Side-chain substitutions in a minibinder against mussel cystatin-A/B

The target is cystatin-A/B from Mytilus galloprovincialis: MMCGGLGNIVDADDDVKVLVEQVRRHLLTGAVNEKTGKNYGKLAALKYGTQVVAGTNYFVKVKSDDGSILHLRIYQPLPHTNQPAELHSVQENKSEEETLTYF

The starting binder is a three-helix protein of 70 residues: SMEEAIFEYYLRSFDSGRATSADRLALEQIGVEAEPPPGASPEERRRFYRERARRLARAHVEAYEAERAQ

This is the structural model for those sequences.
Amino acid sequence: MMCGGLGNIVDADDDVKVLVEQVRRHLLTGAVNEKTGKNYGKLAALKYGTQVVAGTNYFVKVKSDDGSILHLRIYQPLPHTNQPAELHSVQENKSEEETLTYF
Amino acid sequence: SMEEAIFEYYLRSFDSGRATSADRLALEQIGVEAEPPPGASPEERRRFYRERARRLARAHVEAYEAERAQ
């Protein structure tokens, strides 16, 4: 078991939904498609957890409009830098019931 | 310093009365209360929010230092 595991896993709220959409909008033509080789459309955030790092890692379970479940790792740089969130990793082919974990 | 810069960010955010959902989750993860006790005086509330900002800033710095030590 990884030391310092995810905190509590909660239902996605409006703030996380906005974060996910910002990542989708900023990265759809590039990073998400490059990482996956696919053209995902709208992503609906379902659940998330956070990890305090030198910034914040968000681990987000999302559902694509085609019904696919993905887990995203989104890094938000330290808050004082005013830097945008970055999509760092994508796990595809997840089940809706599958627990978010570190990755 | 990085710690002071993060502290000032959170302190300004708290003074505006705005804390994001992620900020509240981070407070839970480090065991820090999100709100001052009921009935706290204006001075007690100010001290509470300053300490809250310090704890968050310290947590980020500690994570940074731990990452560098690996």

The site spans a strand surface bearing the target's Tyr48, Thr50, Val52 and Tyr58, a loop from Val53 to Gly55, and a patch formed by Leu78, Pro79 and His80. The binder's first helix lies against that patch. Its second covers the two tyrosines and reaches the target's Val10, Asp13 and Asp15, and its third meets the loop. All structures and binding outcomes here come from computational prediction, and none is measured.

Design 1. The substitutions are Y9F/H60M/A63H. In the first helix, Tyr9 rests on the target's Pro79 and His80. In the third, His60 hydrogen-bonds to the target backbone at Val53 and Gly55, and Ala63 touches Val53. With these changes, the binder likely ranks above the starting design, and all three are carried forward. Phe9 keeps the target's Pro79, Met60 lies against Gly55 and Leu78, and His63 covers Val52 to Ala54 while bonding to the Val52 backbone. The binder's Gln29 gains a bond to that backbone too. Fuller coverage of the loop may outweigh the lost bonds, though no single substitution can be credited.

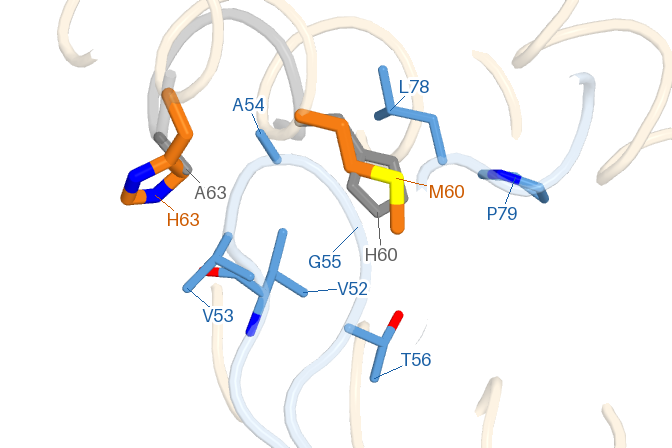
H60M and A63H beside target Val52 to Thr56, Leu78 and Pro79, with old side chains gray, new ones orange and target residues blue. Dashes in these pictures mark polar contacts in a single prediction; the text goes by what most predictions agree on, which may be fewer bonds.

Design 2. A5R lengthens a first-helix alanine that touches the target's His80. When it is applied, contact with the target should weaken sharply. No reliable complex is predicted, perhaps because a long, charged side chain does not fit where a methyl group sat.

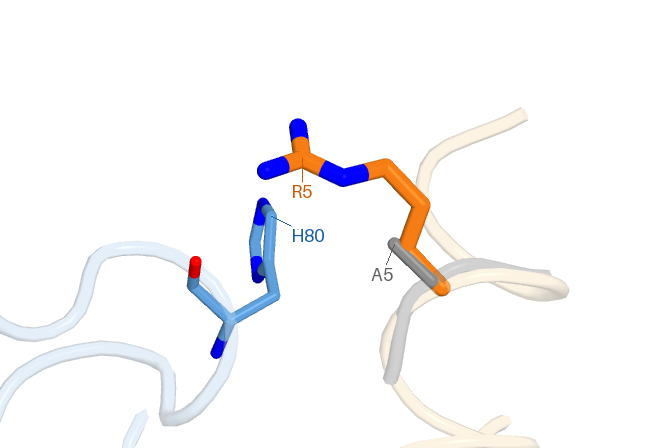
A5R overlaid on the earlier pose, next to target His80.

Design 3. Q29V replaces a second-helix glutamine that lies on the target's Gln51 and bonds to the Val52 backbone. Scoring it suggests far poorer binding, with no dependable placement of the binder. Valine is short, branches close to the backbone and is a modest helix former, so it may both lose reach and unsettle the helix.

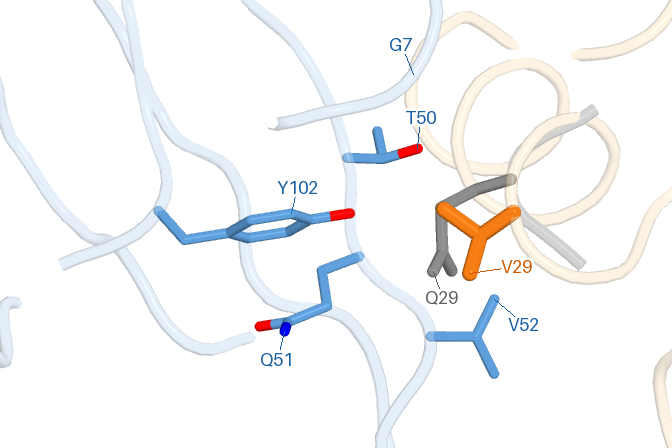
Q29V overlaid on the earlier pose, near target Thr50, Gln51, Val52 and Tyr102.

Design 4. Q29E/M60Q alters the same glutamine along with Met60, which touches the target's Gly55 and Leu78. With this pair, the binder likely ranks far below the best design so far, and its position is uncertain. Glutamate cannot donate a hydrogen bond as glutamine can, and Gln60 brings polarity to a nonpolar contact. Either could be responsible.

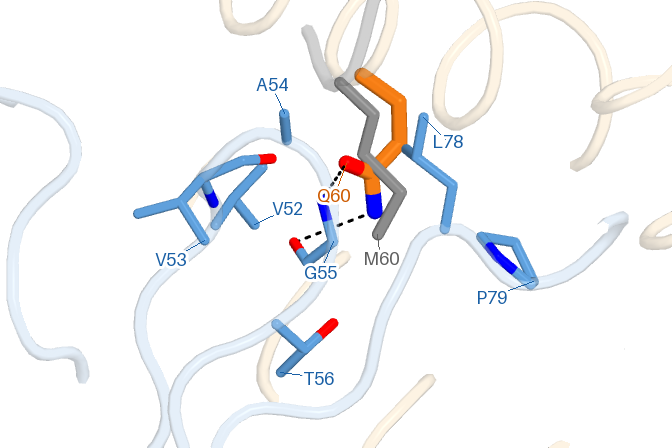
M60Q beside target Val52 to Thr56, Leu78 and Pro79.

Design 5. A59W/M60W places two tryptophans in the third helix, where Ala59 grazes the target's Val52 and Met60 meets Gly55 and Leu78. When both are applied, binding should weaken greatly. The prediction settles on no clear arrangement, plausibly because the rings crowd the target's loop.

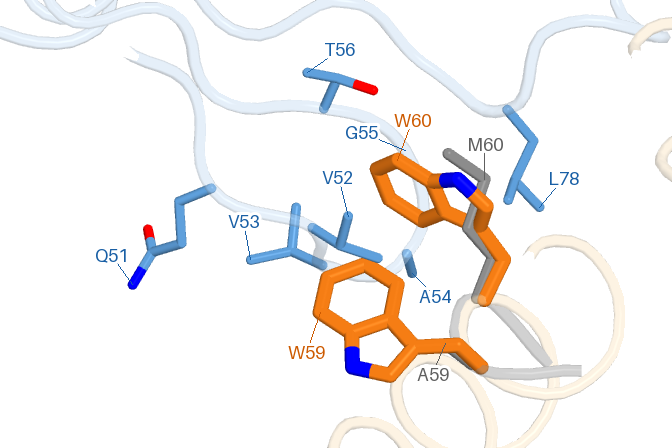
A59W and M60W overlaid on the earlier pose, against target Gln51 to Thr56 and Leu78.

Design 6. F9Y/Q29S/H63I changes one residue in each helix. Phe9 touches the target's Pro79, while Gln29 and His63 both bond to its Val52 backbone. Scoring the set suggests poorer binding. Tyr9 keeps its contact, Ser29 only brushes the target, and Ile63 rests on the target's Cys3, Val52 and Val53. Losing both backbone bonds is a likely cost.

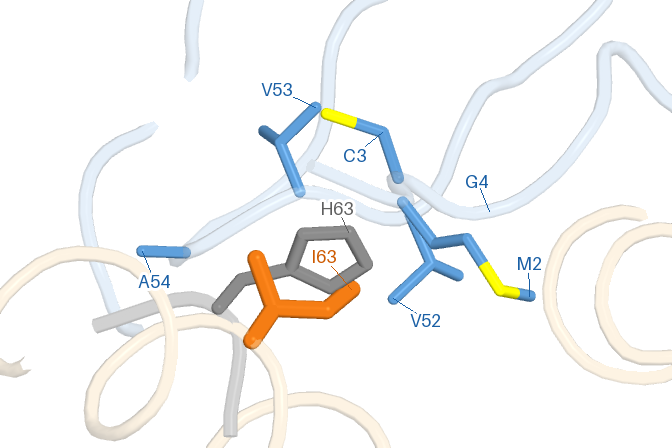
H63I near target Met2 to Gly4 and Val52 to Ala54.

Design 7. Y64R replaces a third-helix tyrosine lying against the target's Ala54. With it, the binder likely ranks far below the best design so far. No trustworthy pose emerges, which hints that this small nonpolar contact suits a flat ring better than a flexible, charged chain.

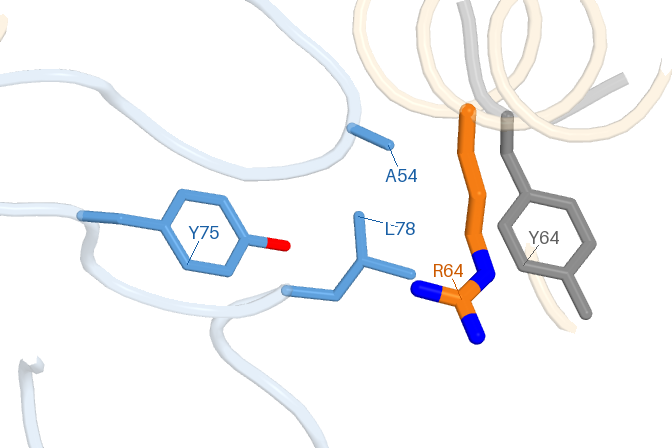
Y64R overlaid on the earlier pose, near target Ala54, Tyr75 and Leu78.

Design 8. S21N/M60H changes Ser21, a second-helix residue bonded to the target's Asp13, and Met60, which sits on its Gly55 and Leu78. When the pair is applied, contact with the target should weaken. Asn21 keeps the bond, and His60 regains its bonds to the target's loop, while the binder's Ile30 loses touch with target Val52. These contacts do not clearly explain the decline.

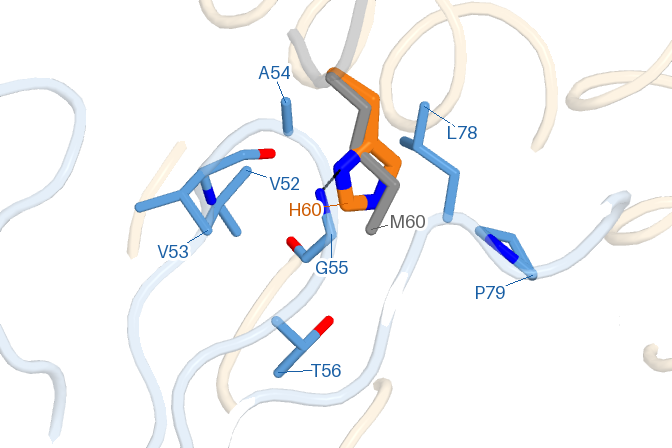
M60H beside target Val52 to Thr56, Leu78 and Pro79.

Design 9. A26N enlarges a second-helix alanine that has a backbone hydrogen bond with the target's Thr50. Scoring it suggests better binding, and it joins the substitutions of design 1 in the best design so far. Asn26 bonds to the target's Thr50 and Thr56 and leans on Val52. The binder's Gln29 adds a bond to the Thr50 backbone, although Ser21 loses its bond to target Asp13. A short amide seems well sized to bridge the two threonine hydroxyls.

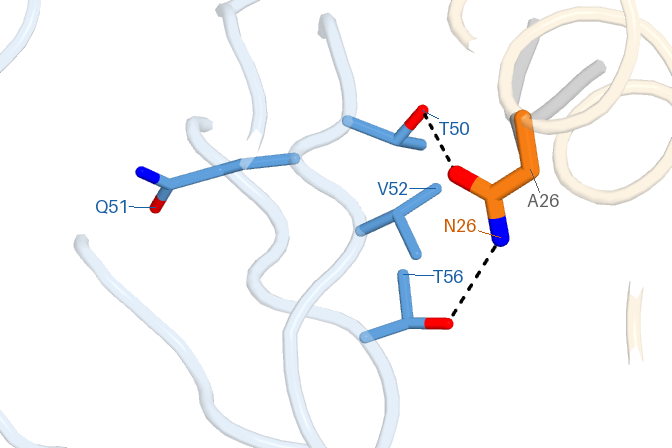
A26N among target Thr50, Gln51, Val52 and Thr56.

Design 10. T20A/A22S/Q29V involves the loop residue Thr20, which skims the target's Asp15, and the second-helix Ala22, which meets its Tyr48 and Tyr58. It also removes Gln29, now bonded to the target backbone at Thr50 and Val52. With these changes, the binder likely ranks far below the best design so far, and it cannot be placed reliably. Q29V was damaging alone and may suffice here.

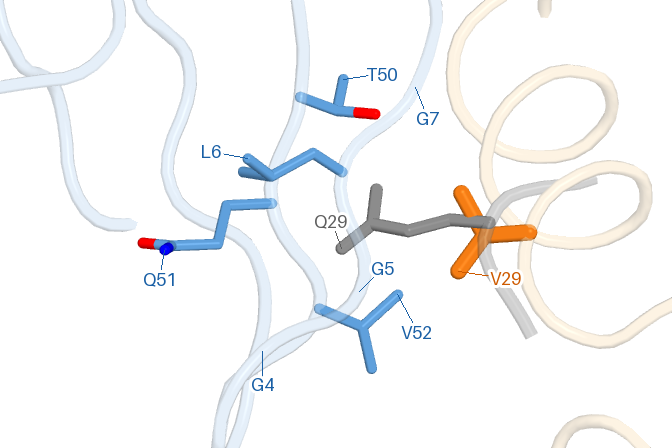
Q29V near target Gly4 to Gly7 and Thr50 to Val52.

Design 11. Q29Y/A66R replaces that doubly bonded glutamine and a third-helix alanine with no lasting target contact. When both are applied, binding should remain about the same, so neither is kept. Tyr29 gives up the hydrogen bonds but lies against the target's Gln51, Val52 and Tyr102, while Arg66 finds no steady partner. The binder's Ile30 and Met60 also gain contact with Val52. Added packing may offset the missing bonds.

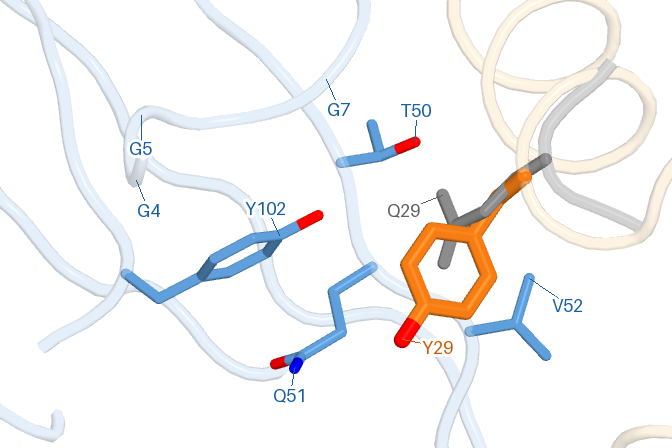
Q29Y near target Thr50, Gln51, Val52 and Tyr102.

Design 12. Y10L/A22L/N26Y changes Tyr10, which lies on the target's Pro79, Ala22 by its Tyr48 and Tyr58, and Asn26 between its threonines. Scoring the three suggests much poorer binding, without a well-defined complex. Larger side chains at binder positions 22 and 26 may push the second helix off the strands, though the effects cannot be separated.

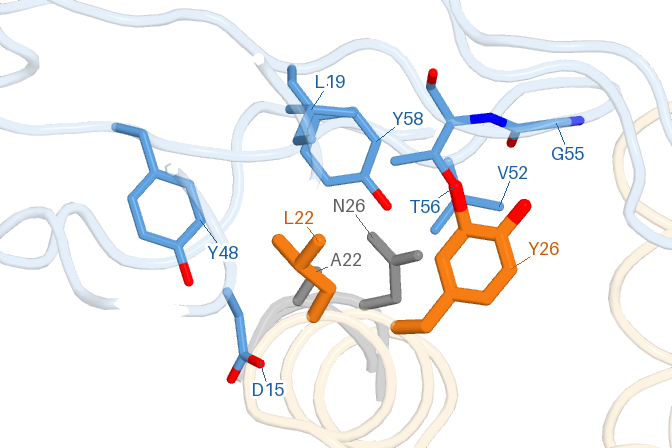
A22L and N26Y near target Tyr48, Val52, Thr56 and Tyr58.

Design 13. Q29M/M60V/Y64F replaces the binder's contacts with target Thr50 to Val52, with Gly55 and Leu78, and with Ala54, respectively. With this set, the binder likely ranks far below the best design so far. Its pose is unresolved. The lost amide or the short reach of Val60 could contribute.

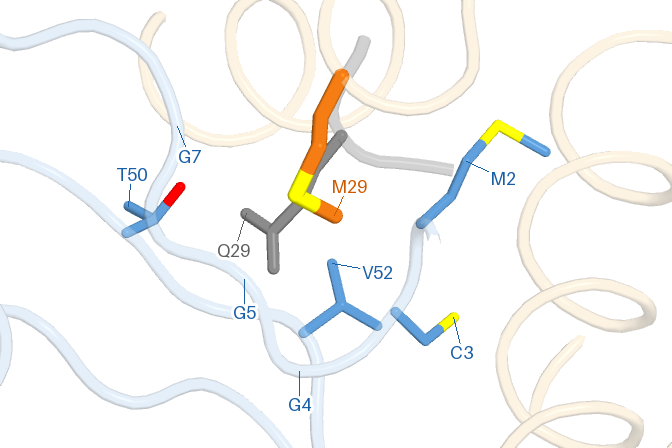
Q29M near target Met2 to Gly5, Thr50 and Val52.

Design 14. Y10F/Q29N removes a hydroxyl from the ring on the target's Pro79 and shortens the amide bonded to its Thr50 and Val52. When both are applied, binding should fall steeply, and no convincing complex forms in the model. Asparagine may be too short to reach the strand backbone, but a role for the Tyr10 hydroxyl is not excluded.

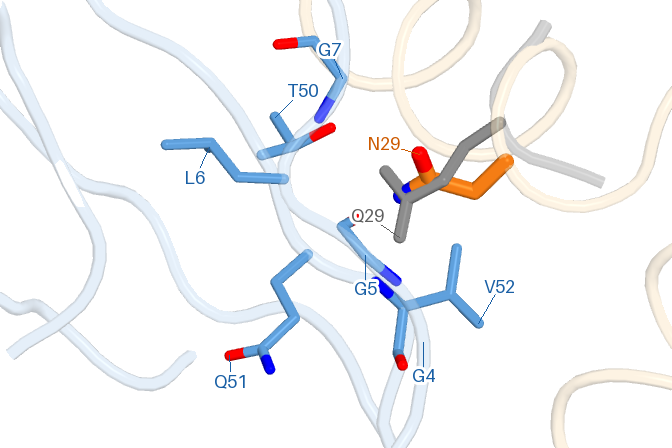
Q29N overlaid on the earlier pose, near target Gly4 to Gly7 and Thr50 to Val52.

Design 15. M60W alone replaces the methionine on the target's Gly55 and Leu78. Scoring it suggests far poorer binding, and the binder has no secure placement. The space probably cannot hold a rigid double ring, which could also account for design 5.

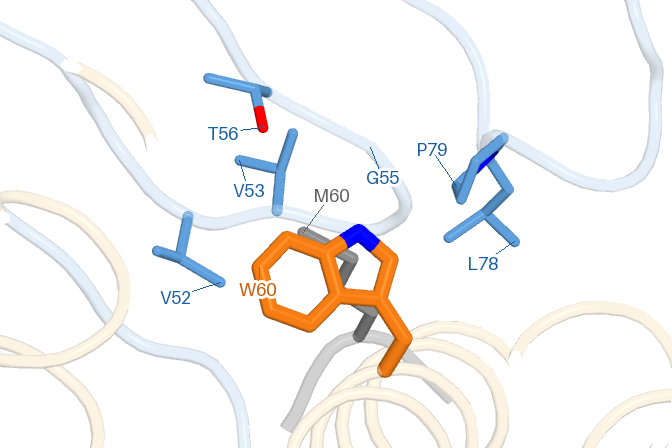
M60W beside target Val52, Val53, Gly55 and Leu78.

Design 16. I6L/L25R/N26Q changes Ile6, which lies on the target's Leu78 to His80, Leu25 on its Asn8, Val10, Tyr48 and Thr50, and the bridging Asn26. With all three, the binder likely ranks far below the best design so far. No firm pose is available to show why. Arg25 may bury a charge, and Gln26 may overshoot the target's threonines.

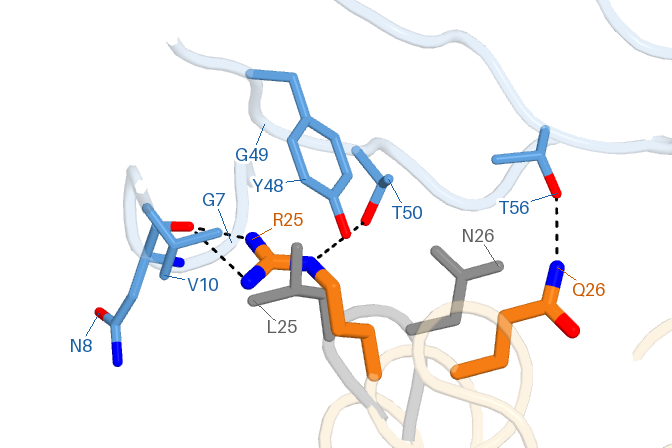
L25R and N26Q near target Asn8, Val10, Tyr48, Thr50 and Thr56.

Design 17. M2L/Q29Y changes the first-helix methionine on the target's Leu78 and the glutamine bonded to its Thr50 and Val52. When the pair is applied, contact with the target should strengthen, and both are kept. Leu2 stays on Leu78, and Tyr29 again meets the target's Gln51, Val52 and Tyr102. The binder's Phe9, Ser21 and Ile30 recover contacts with target His80, Asp13 and Val52, respectively. Since Q29Y/A66R was neutral, Leu2 may help seat the first helix, but neither substitution is tested alone.

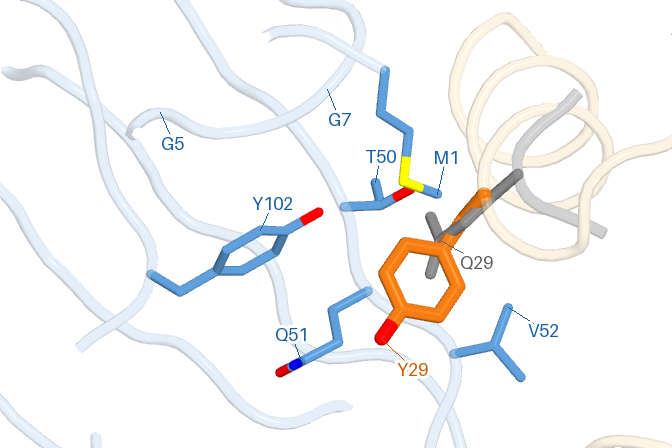
Q29Y near target Met1, Gln51, Val52 and Tyr102.

Design 17 is the best overall, with a confidently modelled interface and predicted binding far better than at the start. It carries M2L/Y9F/A26N/Q29Y/H60M/A63H: SLEEAIFEFYLRSFDSGRATSADRLNLEYIGVEAEPPPGASPEERRRFYRERARRLARAMVEHYEAERAQ

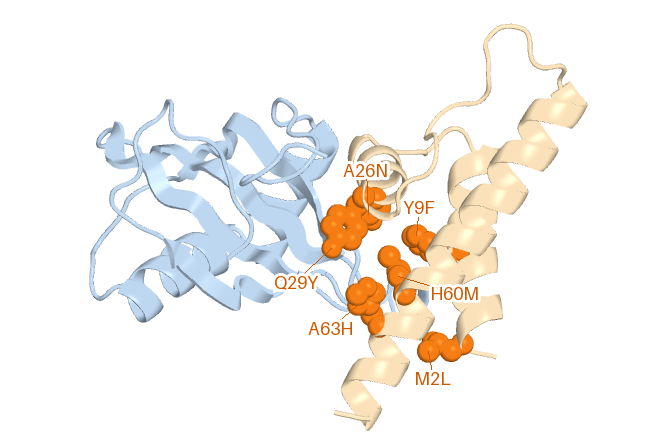
The final complex, with the target pale blue, the binder pale orange and side chains that differ from the start as orange spheres.

Against this target, the predictions favor a binder that surrounds Val52 and matches the polar groups beside it. The clearest single gain is the binder's Asn26, a short amide bridging target Thr50 and Thr56. On the same helix, the favored design keeps a small Ala22 and a nonpolar Leu25 against target Tyr48. Binder position 29 accepts either glutamine, which bonds to the strand backbone, or tyrosine, which reaches target Tyr102. At the target's loop, the favored set is a flexible Met60, a backbone-bonding His63 and an aromatic Tyr64. The binder's Leu2, Ala5, Ile6, Phe9 and Tyr10 offer a largely nonpolar face to target Leu78 through His80.

The predictions most directly disfavor arginine at binder positions 5 and 64, valine at 29 and tryptophan at 60. Combined substitutions also argue, less firmly, against bulk at 22 and 26, charge at 25, and short or acidic side chains at 29.